# Editing an antibody Fv against a Leptospira PF04365 protein

The target was a PF04365 family protein from Leptospira, possibly a single domain of it: MNLLEDVFKRNIRITLERRRHFEEDHPEMFGQDEKIAECLSQPDQVRISKADSSVELFYKLFEATPVGRKYLCAVIKNRGEDLFLVTAYFTDKVKEGVVLYG

The starting Fv, numbered sequentially along each chain, was: VH: EVQLVESGGGLVQPGGSLRLSCAASGFTSTYSFVHWVRQSPGKGLEWVARIFLGNGSTRYADSVKGRFTISADTSKNTAYLQMNSLRAEDTAIYYCSRPYGGNPDRLEYWGQGTLVTVSS VL: DIQMTQSPILLSASVGDRVTITCRASQDILDLLAWYQQRTNGSPRLLIYSADDLQSGVPSRFSGSRSGTDFTLTISSLQPEDIADYYCQQSFSGPWTFGAGTKVEIK

Backbone model:
């Protein structure tokens, strides 16, 4: 289990189970730990999901990824004192949501 | 111009094997995906398998796991679906599809499909 | 597995009508939903990705929206060429399940 610090100085948990899950579903994320850490600590934007206010979406644009020029989206579940990475993937656009940062 | 062409479909007896091919043109990246999606007569679409060309990572639907193997030869721009231990319920049109880039929800390119019939 | 409940199964409408098709996900899938059109004897064609992004070359009468786990495909003014089957697909977690489909026809 790893802890990463985000832009808000909060500790984000990343368990082996969650890492295995998103790497199996999003295999382009294999070996991208540095980008995930950078996205959490130095995001371009953070948005709160309109569907679930406990879900926060961290976006950072990377010019070079295994799938080209893409935003990395790191999806965080915020349970107050427990924040953890649900999944991560590459995407073309920042989606609509309540802006928390950026 | 991006095109996908499936081939290798046909009639096969239960327990038999077929290998489907998905030939691609206009794709040059080893960091892309190939999906197989099938459609039984009179039924909807069912996702079957996916390979990520960047590292060879595969994923399969439970209904085909252990029987089907997805693979790719990037030097030939071709993906394959090896289907073993075929059953009547595997009868379907098989499509290959590729997303635009690595977007998980953007299967932009589809072939015309190839029919597999599993019957005695 | 994530279930995608699509409704209606059959939709009959007149040319020019506003048409809505819905998919409900059995769990939160974020915006990771696509809509596909399949005409008779045709291959699936991507219409909408990321819940509400219109694919290049798709007419602007098509639009997508999301409210929680409910997703909607809207055709603002139905045209004869829109006679087809329509499918949603989630890509949040494997297996990447499709809805059962909606047949759209002109009455």
């Amino acid at each position: 289990m790893n802890l990463l610090e985000d832009v808000f100085k909060r500790n984000i948990r990343i368990t082996l189970e969650r890492r295995r899950h998103f790497e199996e579903d999003h295999p382009e994320m294999f070996g991208q730990d540095e980008k995930i850490a950078e996205c959490l600590s130095q995001p371009d934007q953070v948005r709160i999901s309109k569907a679930d206010s406990s879900v926060e979406l961290f976006y950072k644009l990377f010019e070079a990824t295994p799938v080209g020029r893409k935003y990395l989206c790191a999806v965080i579940k915020n349970r107050g004192e427990d924040l953890f990475l649900v999944t991560a993937y590459f995407t073309d656009k920042v989606k609509e949501g309540v802006v928390l940062y950026g | 111009e991006v095109q996908l062409v499936e081939s290798g479909g046909g009639l096969v007896q239960p327990g038999g094997s077929l290998r489907l091919s998905c030939a691609a043109s206009g794709f040059t990246s080893t960091y892309s995906f190939v999906h197989w999606v099938r459609q039984s007569p009179g039924k909807g679409l069912e996702w079957v398998a996916r390979i990520f060309l960047g590292n060879g990572s595969t994923r399969y639907a439970d209904s085909v796991k252990g029987r089907f193997t997805i693979s790719a030869d990037t030097s030939k721009n071709t993906a394959y679906l090896q289907m073993n231990s075929l059953r009547a319920e595997d009868t379907a049109i098989y499509y290959c599809s590729r997303p635009y880039g690595g977007n998980p929800d953007r299967l932009e390119y589809w072939g015309q499909g190839t029919l597999v019939t599993v019957s005695s | 597995d994530i279930q995608m409940t699509q409704s209606p199964i059959l939709l009959s409408a007149s040319v020019g009508d506003r048409v809505t098709i819905t998919c409900r996900a059995s769990q939160d899938i974020l915006d990771l939903l696509a809509w596909y059109q399949q005409r008779t004897n045709g291959s699936p064609r991507l219409l909408i990705y990321s819940a509400d992004d219109l694919q290049s070359g798709v007419p602007s009468r098509f639009s997508g929206s999301r409210s929680g786990t409910d997703f909607t495909l809207t055709i603002s003014s139905l045209q004869p060429e829109d006679i087809a089957d329509y499918y949603c697909q989630q890509s949040f977690s494997g297996p990447w399940t499709f809805g059962a489909g909606t047949k759209v026809e002109i009455k």

Every structure and outcome here is a model's prediction, and none was checked by experiment.

## CDR-H3 and its neighbours

As far as binding the target goes, heavy N103->R with light L30->W was predicted to be very detrimental. In CDR-H3, N103 had hydrogen-bonded to the target's K70 and D92, whereas arginine settled on its Y89 and T91. In CDR-L1, tryptophan reached beyond the target's V75 to V55 and V86. Perhaps that extra packing could not repay the lost polar contacts.

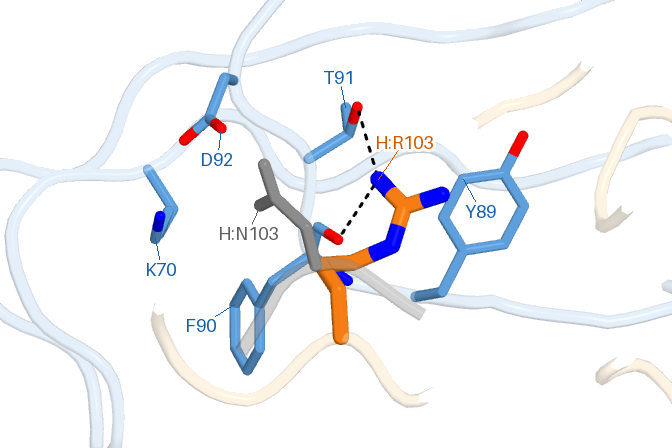
Heavy N103->R near the target's K70, Y89, T91 and D92, with the old side chain gray, the new one orange and target residues blue. The close-ups each come from a single predicted structure, whose polar contacts are dashed; the text counts only contacts that most of the models share.

Heavy Y100->R with heavy P104->G: predicted binding improved, and this variant became the template, the running best on which further edits were made. Y100 had only grazed the target's K70 and D92, and P104 had rested on its H26. Neither replacement held a steady contact, so the contacts don't explain the gain. Glycine may have freed CDR-H3 to settle differently.

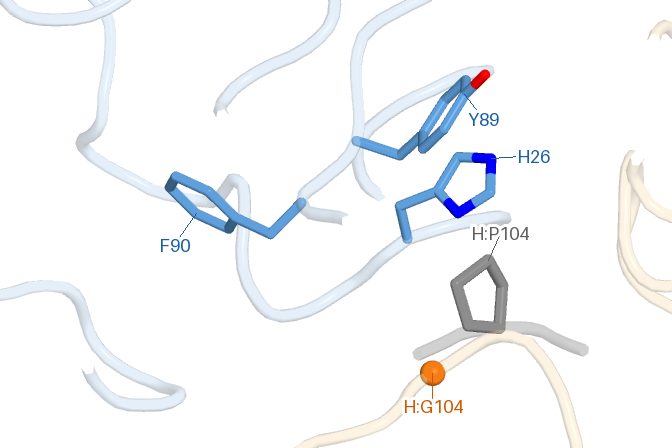
Heavy P104->G beside the target's H26, Y89 and F90.

Heavy F33->Y, heavy N103->S and light W96->F together may have made the binder less potent than the template. In CDR-H1, tyrosine kept the packing on the target's P27 and added a hydrogen bond to E28, while light F96 came to rest on the target's D25. But serine seemed too short to keep the bond from heavy N103 to the target's K70, a plausible cost.

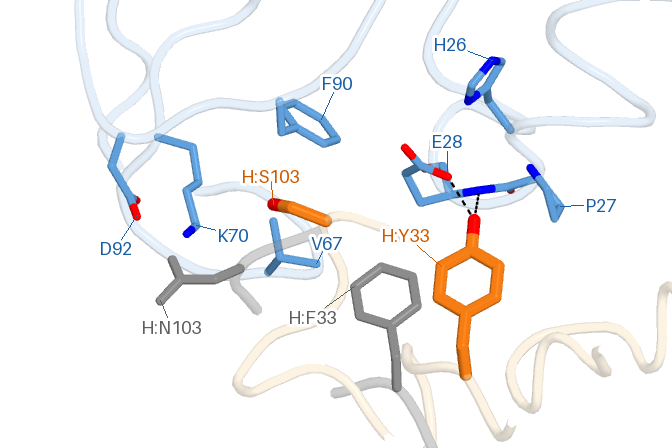
Heavy F33->Y and N103->S among the target's P27, E28, K70 and F90.

## CDR-H2 and the light chain

For binding, heavy R50->F with light Y49->L was predicted to be strongly detrimental. In CDR-H2, phenylalanine still lay against the target's P27, but could not donate arginine's hydrogen bond to the E24 backbone. The light framework edit gave up only a faint touch on the target's K93. Elsewhere, polar links to the target's K70 and K95 disappeared, so the damage may have spread.

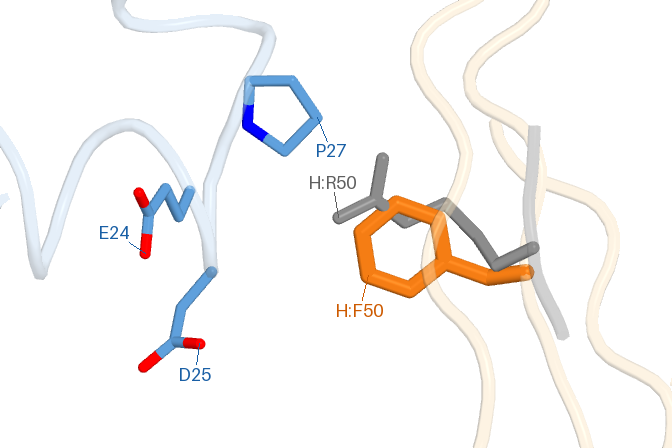
Heavy R50->F facing the target's E24, D25 and P27.

Heavy F52->E, N55->K and R59->I: computed binding deteriorated sharply against the template. F52 had covered the target's P27, E28 and V67; glutamate kept only P27 and put a negative charge near an acidic stretch. Lysine traded a hydrogen bond to the target's P27 backbone for packing on F30. Isoleucine gave up the salt bridge to the target's D25 and the bond to its E24 backbone. Any of these could have hurt.

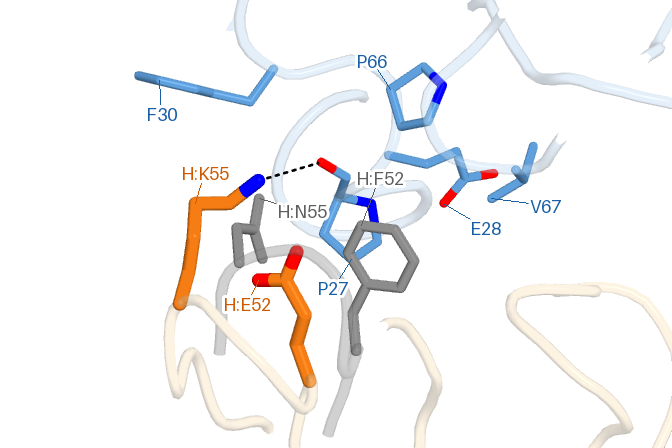
Heavy F52->E and N55->K near the target's P27, E28, F30 and V67.

Light D31->N with light L32->N may have left the binder far less potent than the template. N31 still lay against the target's K95, though without a complementary charge. N32 hydrogen-bonded to the target's Y89, where leucine had packed. That aromatic ring may prefer a hydrophobic neighbour to a polar one.

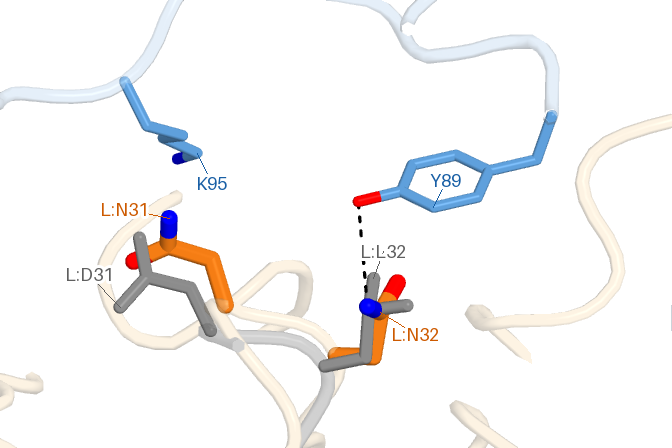
Light D31->N and L32->N beside the target's Y89 and K95.

## The heavy loops around the target's P27 and V67

In terms of binding, heavy N55->I with heavy G102->R was predicted to be detrimental. Isoleucine swapped the hydrogen bond to the target's P27 backbone for packing on F30. Arginine lay against the target's V67, which glycine had only brushed, while heavy F52 lost its hold there. The long side chain may have crowded its neighbours.

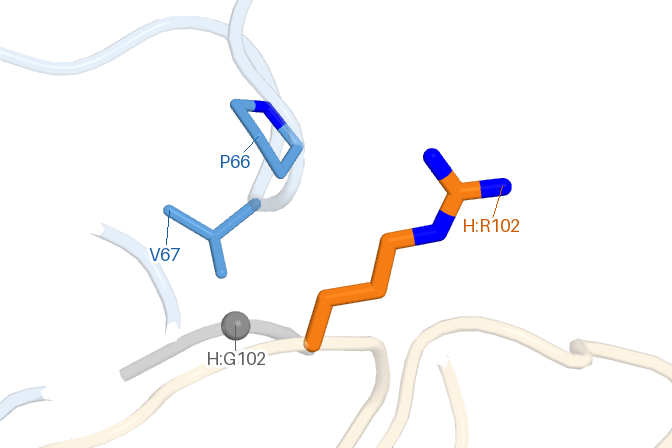
Heavy G102->R next to the target's P66 and V67.

Heavy F33->L with light S93->V: modelled binding improved over the template, and both edits were carried forward. Leucine kept the packing on the target's P27, and in CDR-L3 valine replaced a hydrogen bond to the target's D25 with packing. Meanwhile heavy Y31 gained hydrogen bonds to the target's backbone at E28 and F30. The smaller leucine may have let CDR-H1 sit closer, though neither edit was tried alone.

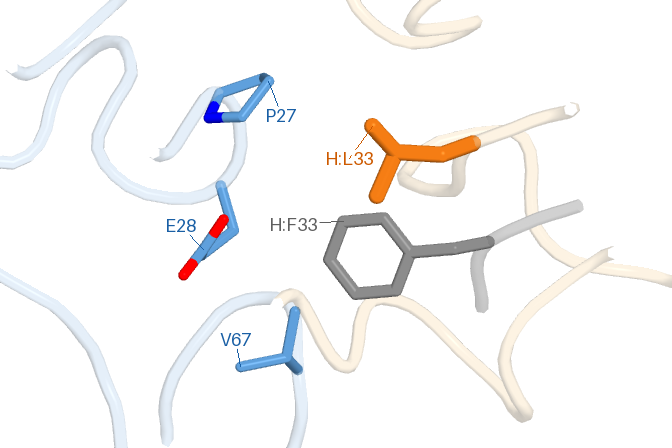
Heavy F33->L beside the target's P27, E28 and V67.

## The charged patch and the CDR3 loops

Heavy R106->N with light D53->Y may have rendered the binder much less potent than the template. Asparagine lost the salt bridge from CDR-H3 to the target's D92. In CDR-L2, tyrosine packed on the target's K93 and K95, but could not pair with their charges as aspartate had. Losing charge pairs on both chains probably outweighed any relief from removing heavy R106 from beside the target's positive K70.

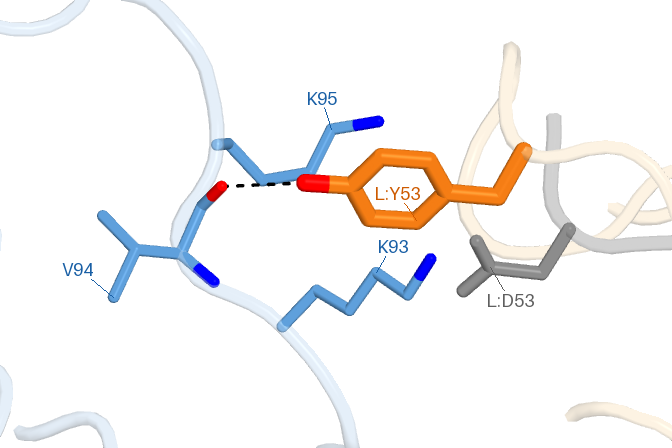
Light D53->Y against the target's K93 and K95.

As for binding, heavy G101->P, light V93->S and light P95->L were together predicted to be beneficial, and gave the new template. Proline packed on the target's V67, where glycine had made no steady contact, and the neighbouring heavy G102 gained a backbone hydrogen bond to the target's E28. Proline may have steadied CDR-H3 in a useful shape. The restored light S93 only skimmed the target's D25, and light position 95 had no steady contact before or after, so their share was unclear.

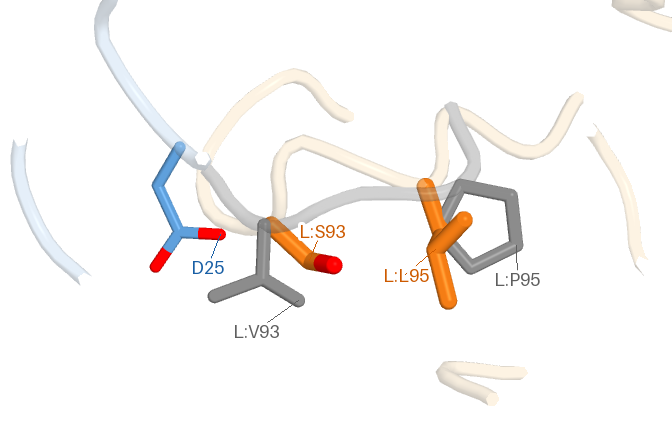
Light V93->S and P95->L, with the target's D25.

## The aromatic residues and light L32

Heavy Y31->W with light L32->D: predicted binding fell far below the template's. Tyrosine had packed on the target's E28, P66 and V67 and hydrogen-bonded to Q32 and the F30 backbone. Tryptophan kept the packing but exchanged those bonds for one to the E28 backbone. Aspartate lost contact with the target's Y89, again suggesting that light position 32 suits a hydrophobic side chain.

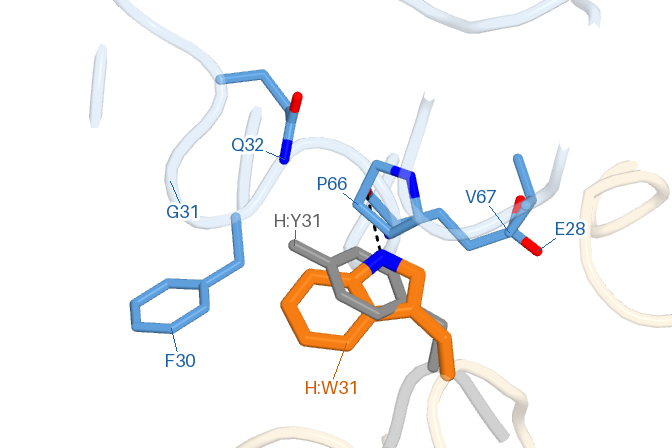
Heavy Y31->W among the target's E28, F30, Q32, P66 and V67.

Heavy Y31->I, heavy F52->I and light D52->S may have made the binder far less potent than the template. Heavy I31 kept only the target's E28, and heavy I52 kept P27 while losing E28 and F30. Branched side chains apparently could not cover the surface that the rings had. Serine also gave up the salt bridge from CDR-L2 to the target's K95.

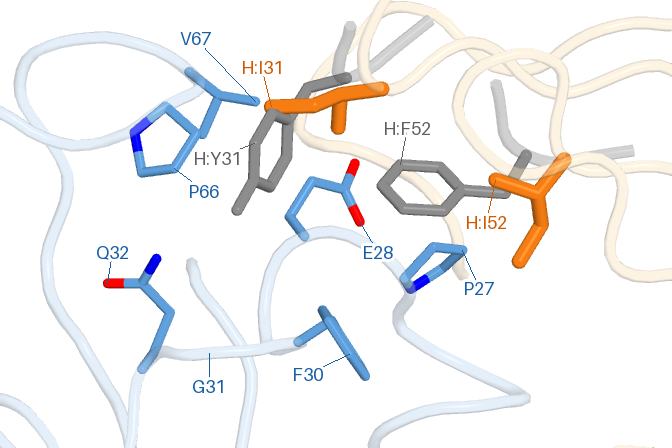
Heavy Y31->I and F52->I near the target's P27, E28, F30, P66 and V67.

Where binding was concerned, light L32->I with light S91->Y was predicted to be highly detrimental. Isoleucine barely reached the target's Y89, so leucine's shape may matter as well as its hydrophobicity. In CDR-L3, tyrosine added bulk yet, like serine, only grazed the target's H26. Heavy-chain packing on the target's E28 and F30 also slipped.

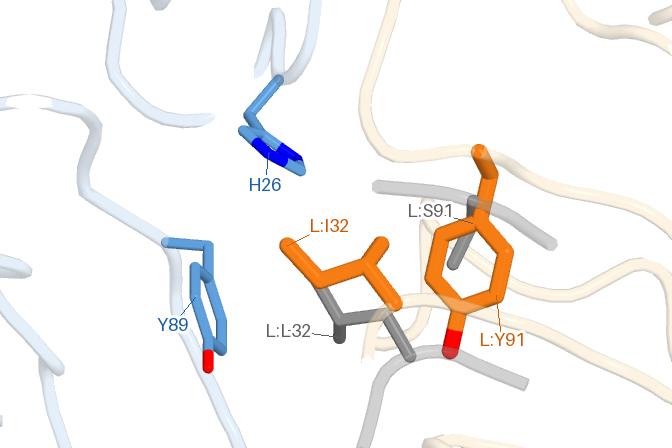
Light L32->I and S91->Y beside the target's H26 and Y89.

Heavy F52->W with heavy N103->Y: computed binding deteriorated steeply from the template. The larger ring at 52 kept the target's P27 and E28 but lost F30. Tyrosine packed on the target's K70 and D92 in place of asparagine's hydrogen bond to K70, and heavy G102 lost its backbone bonds to the target. Every replacement of heavy N103 had given up the K70 bond, hinting at its value, though each came with other edits.

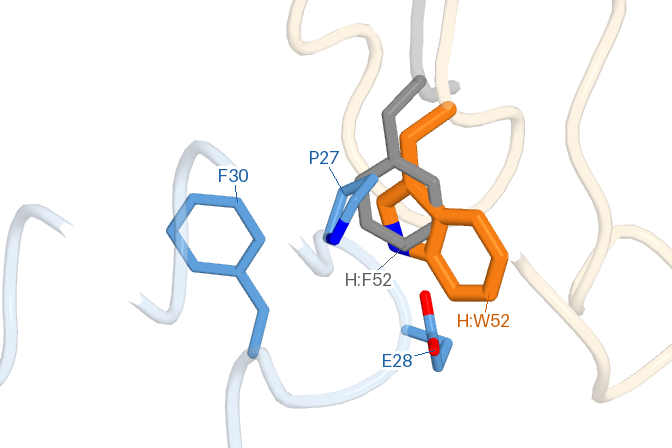
Heavy F52->W over the target's P27, E28 and F30.

## The glycines of CDR-H3

Heavy Y31->L with heavy G104->I may have left the binder less potent than the template. Leucine held none of tyrosine's contacts. Isoleucine packed on the target's E28, V67 and F90, but glycine's backbone hydrogen bond to E28 was gone, as was heavy L33's packing on the target's P27 and E28. Added bulk in CDR-H3 may have pushed CDR-H1 away.

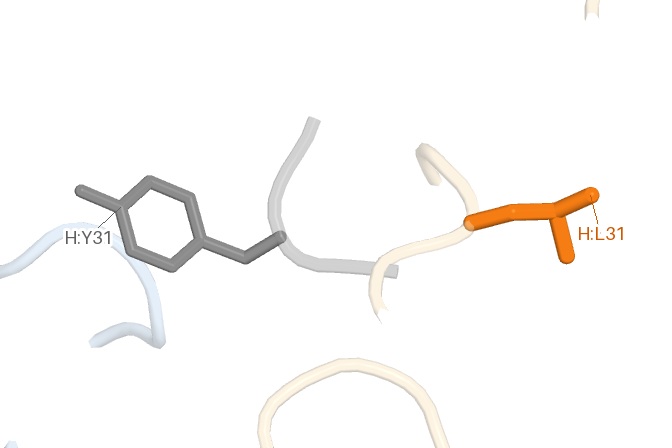
Heavy Y31->L, with the old binder laid onto the new pose and no target residue close enough to be drawn.

For binding the target, heavy G102->R with light S93->G was predicted to be severely detrimental. Arginine packed on the target's P27, E28 and P66 and kept a backbone bond to E28, but lost the one to K70. Light G93 gave up a faint contact with the target's D25. The whole pose shifted, and heavy Y31 left the target's P66 and V67. As with the earlier arginine at heavy 102, there may have been too little room.

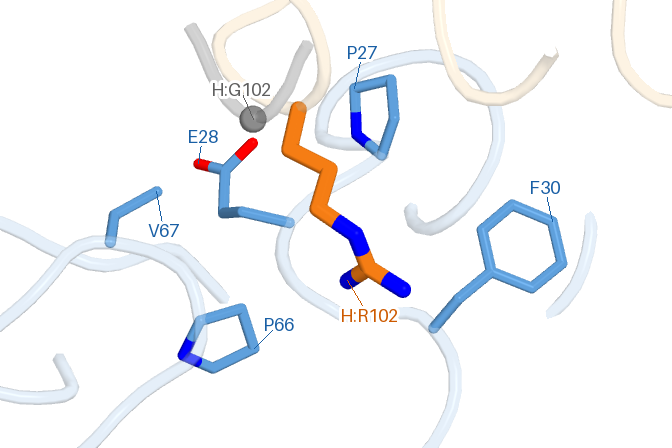
Heavy G102->R near the target's P27, E28, P66 and V67, with the old binder laid onto the new pose.

## What the target wants

The best design carried heavy F33->L, Y100->R, G101->P and P104->G, plus light P95->L. It was predicted to bind far better than the start, with a confidently modelled interface.

Its sequence was: VH: EVQLVESGGGLVQPGGSLRLSCAASGFTSTYSLVHWVRQSPGKGLEWVARIFLGNGSTRYADSVKGRFTISADTSKNTAYLQMNSLRAEDTAIYYCSRPRPGNGDRLEYWGQGTLVTVSS VL: DIQMTQSPILLSASVGDRVTITCRASQDILDLLAWYQQRTNGSPRLLIYSADDLQSGVPSRFSGSRSGTDFTLTISSLQPEDIADYYCQQSFSGLWTFGAGTKVEIK

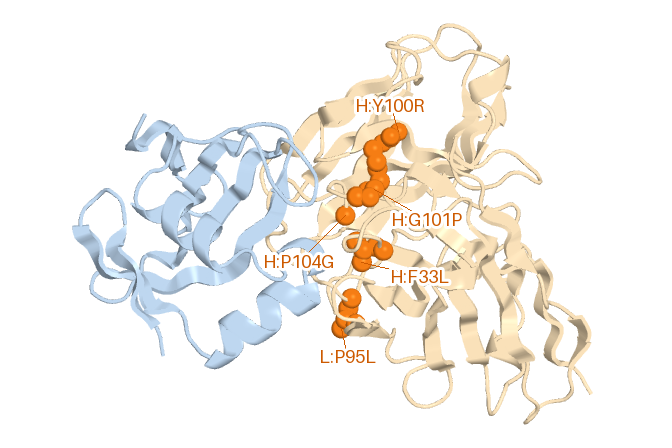
The whole final complex, with the target pale blue, the binder pale orange and side chains that differ from the start as orange spheres.

Because edits came in groups, the preferences at single positions are inferences. Over the target's P27, E28, F30, P66 and V67, the predictions favored tyrosine at heavy 31, for both packing and hydrogen bonds, with leucine at heavy 33 and phenylalanine at heavy 52. In CDR-H3 they favored proline at 101 against the target's V67, glycines at 102 and 104 that let the backbone approach its E28, and asparagine at 103 for its K70.

They also favored matched polar partners: heavy R50 and R59 for the target's E24 backbone and D25, heavy R106 for its D92, and light D52 and D53 for its K93 and K95 patch. Around the target's Y89, they favored leucines at light 30 and 32.

The changes to avoid, by these predictions, were resizing the rings at heavy 31 and 52, adding bulk at heavy 102 to 104, placing polar or beta-branched residues at light 32, and trading salt bridges or well-placed hydrogen bonds for packing alone.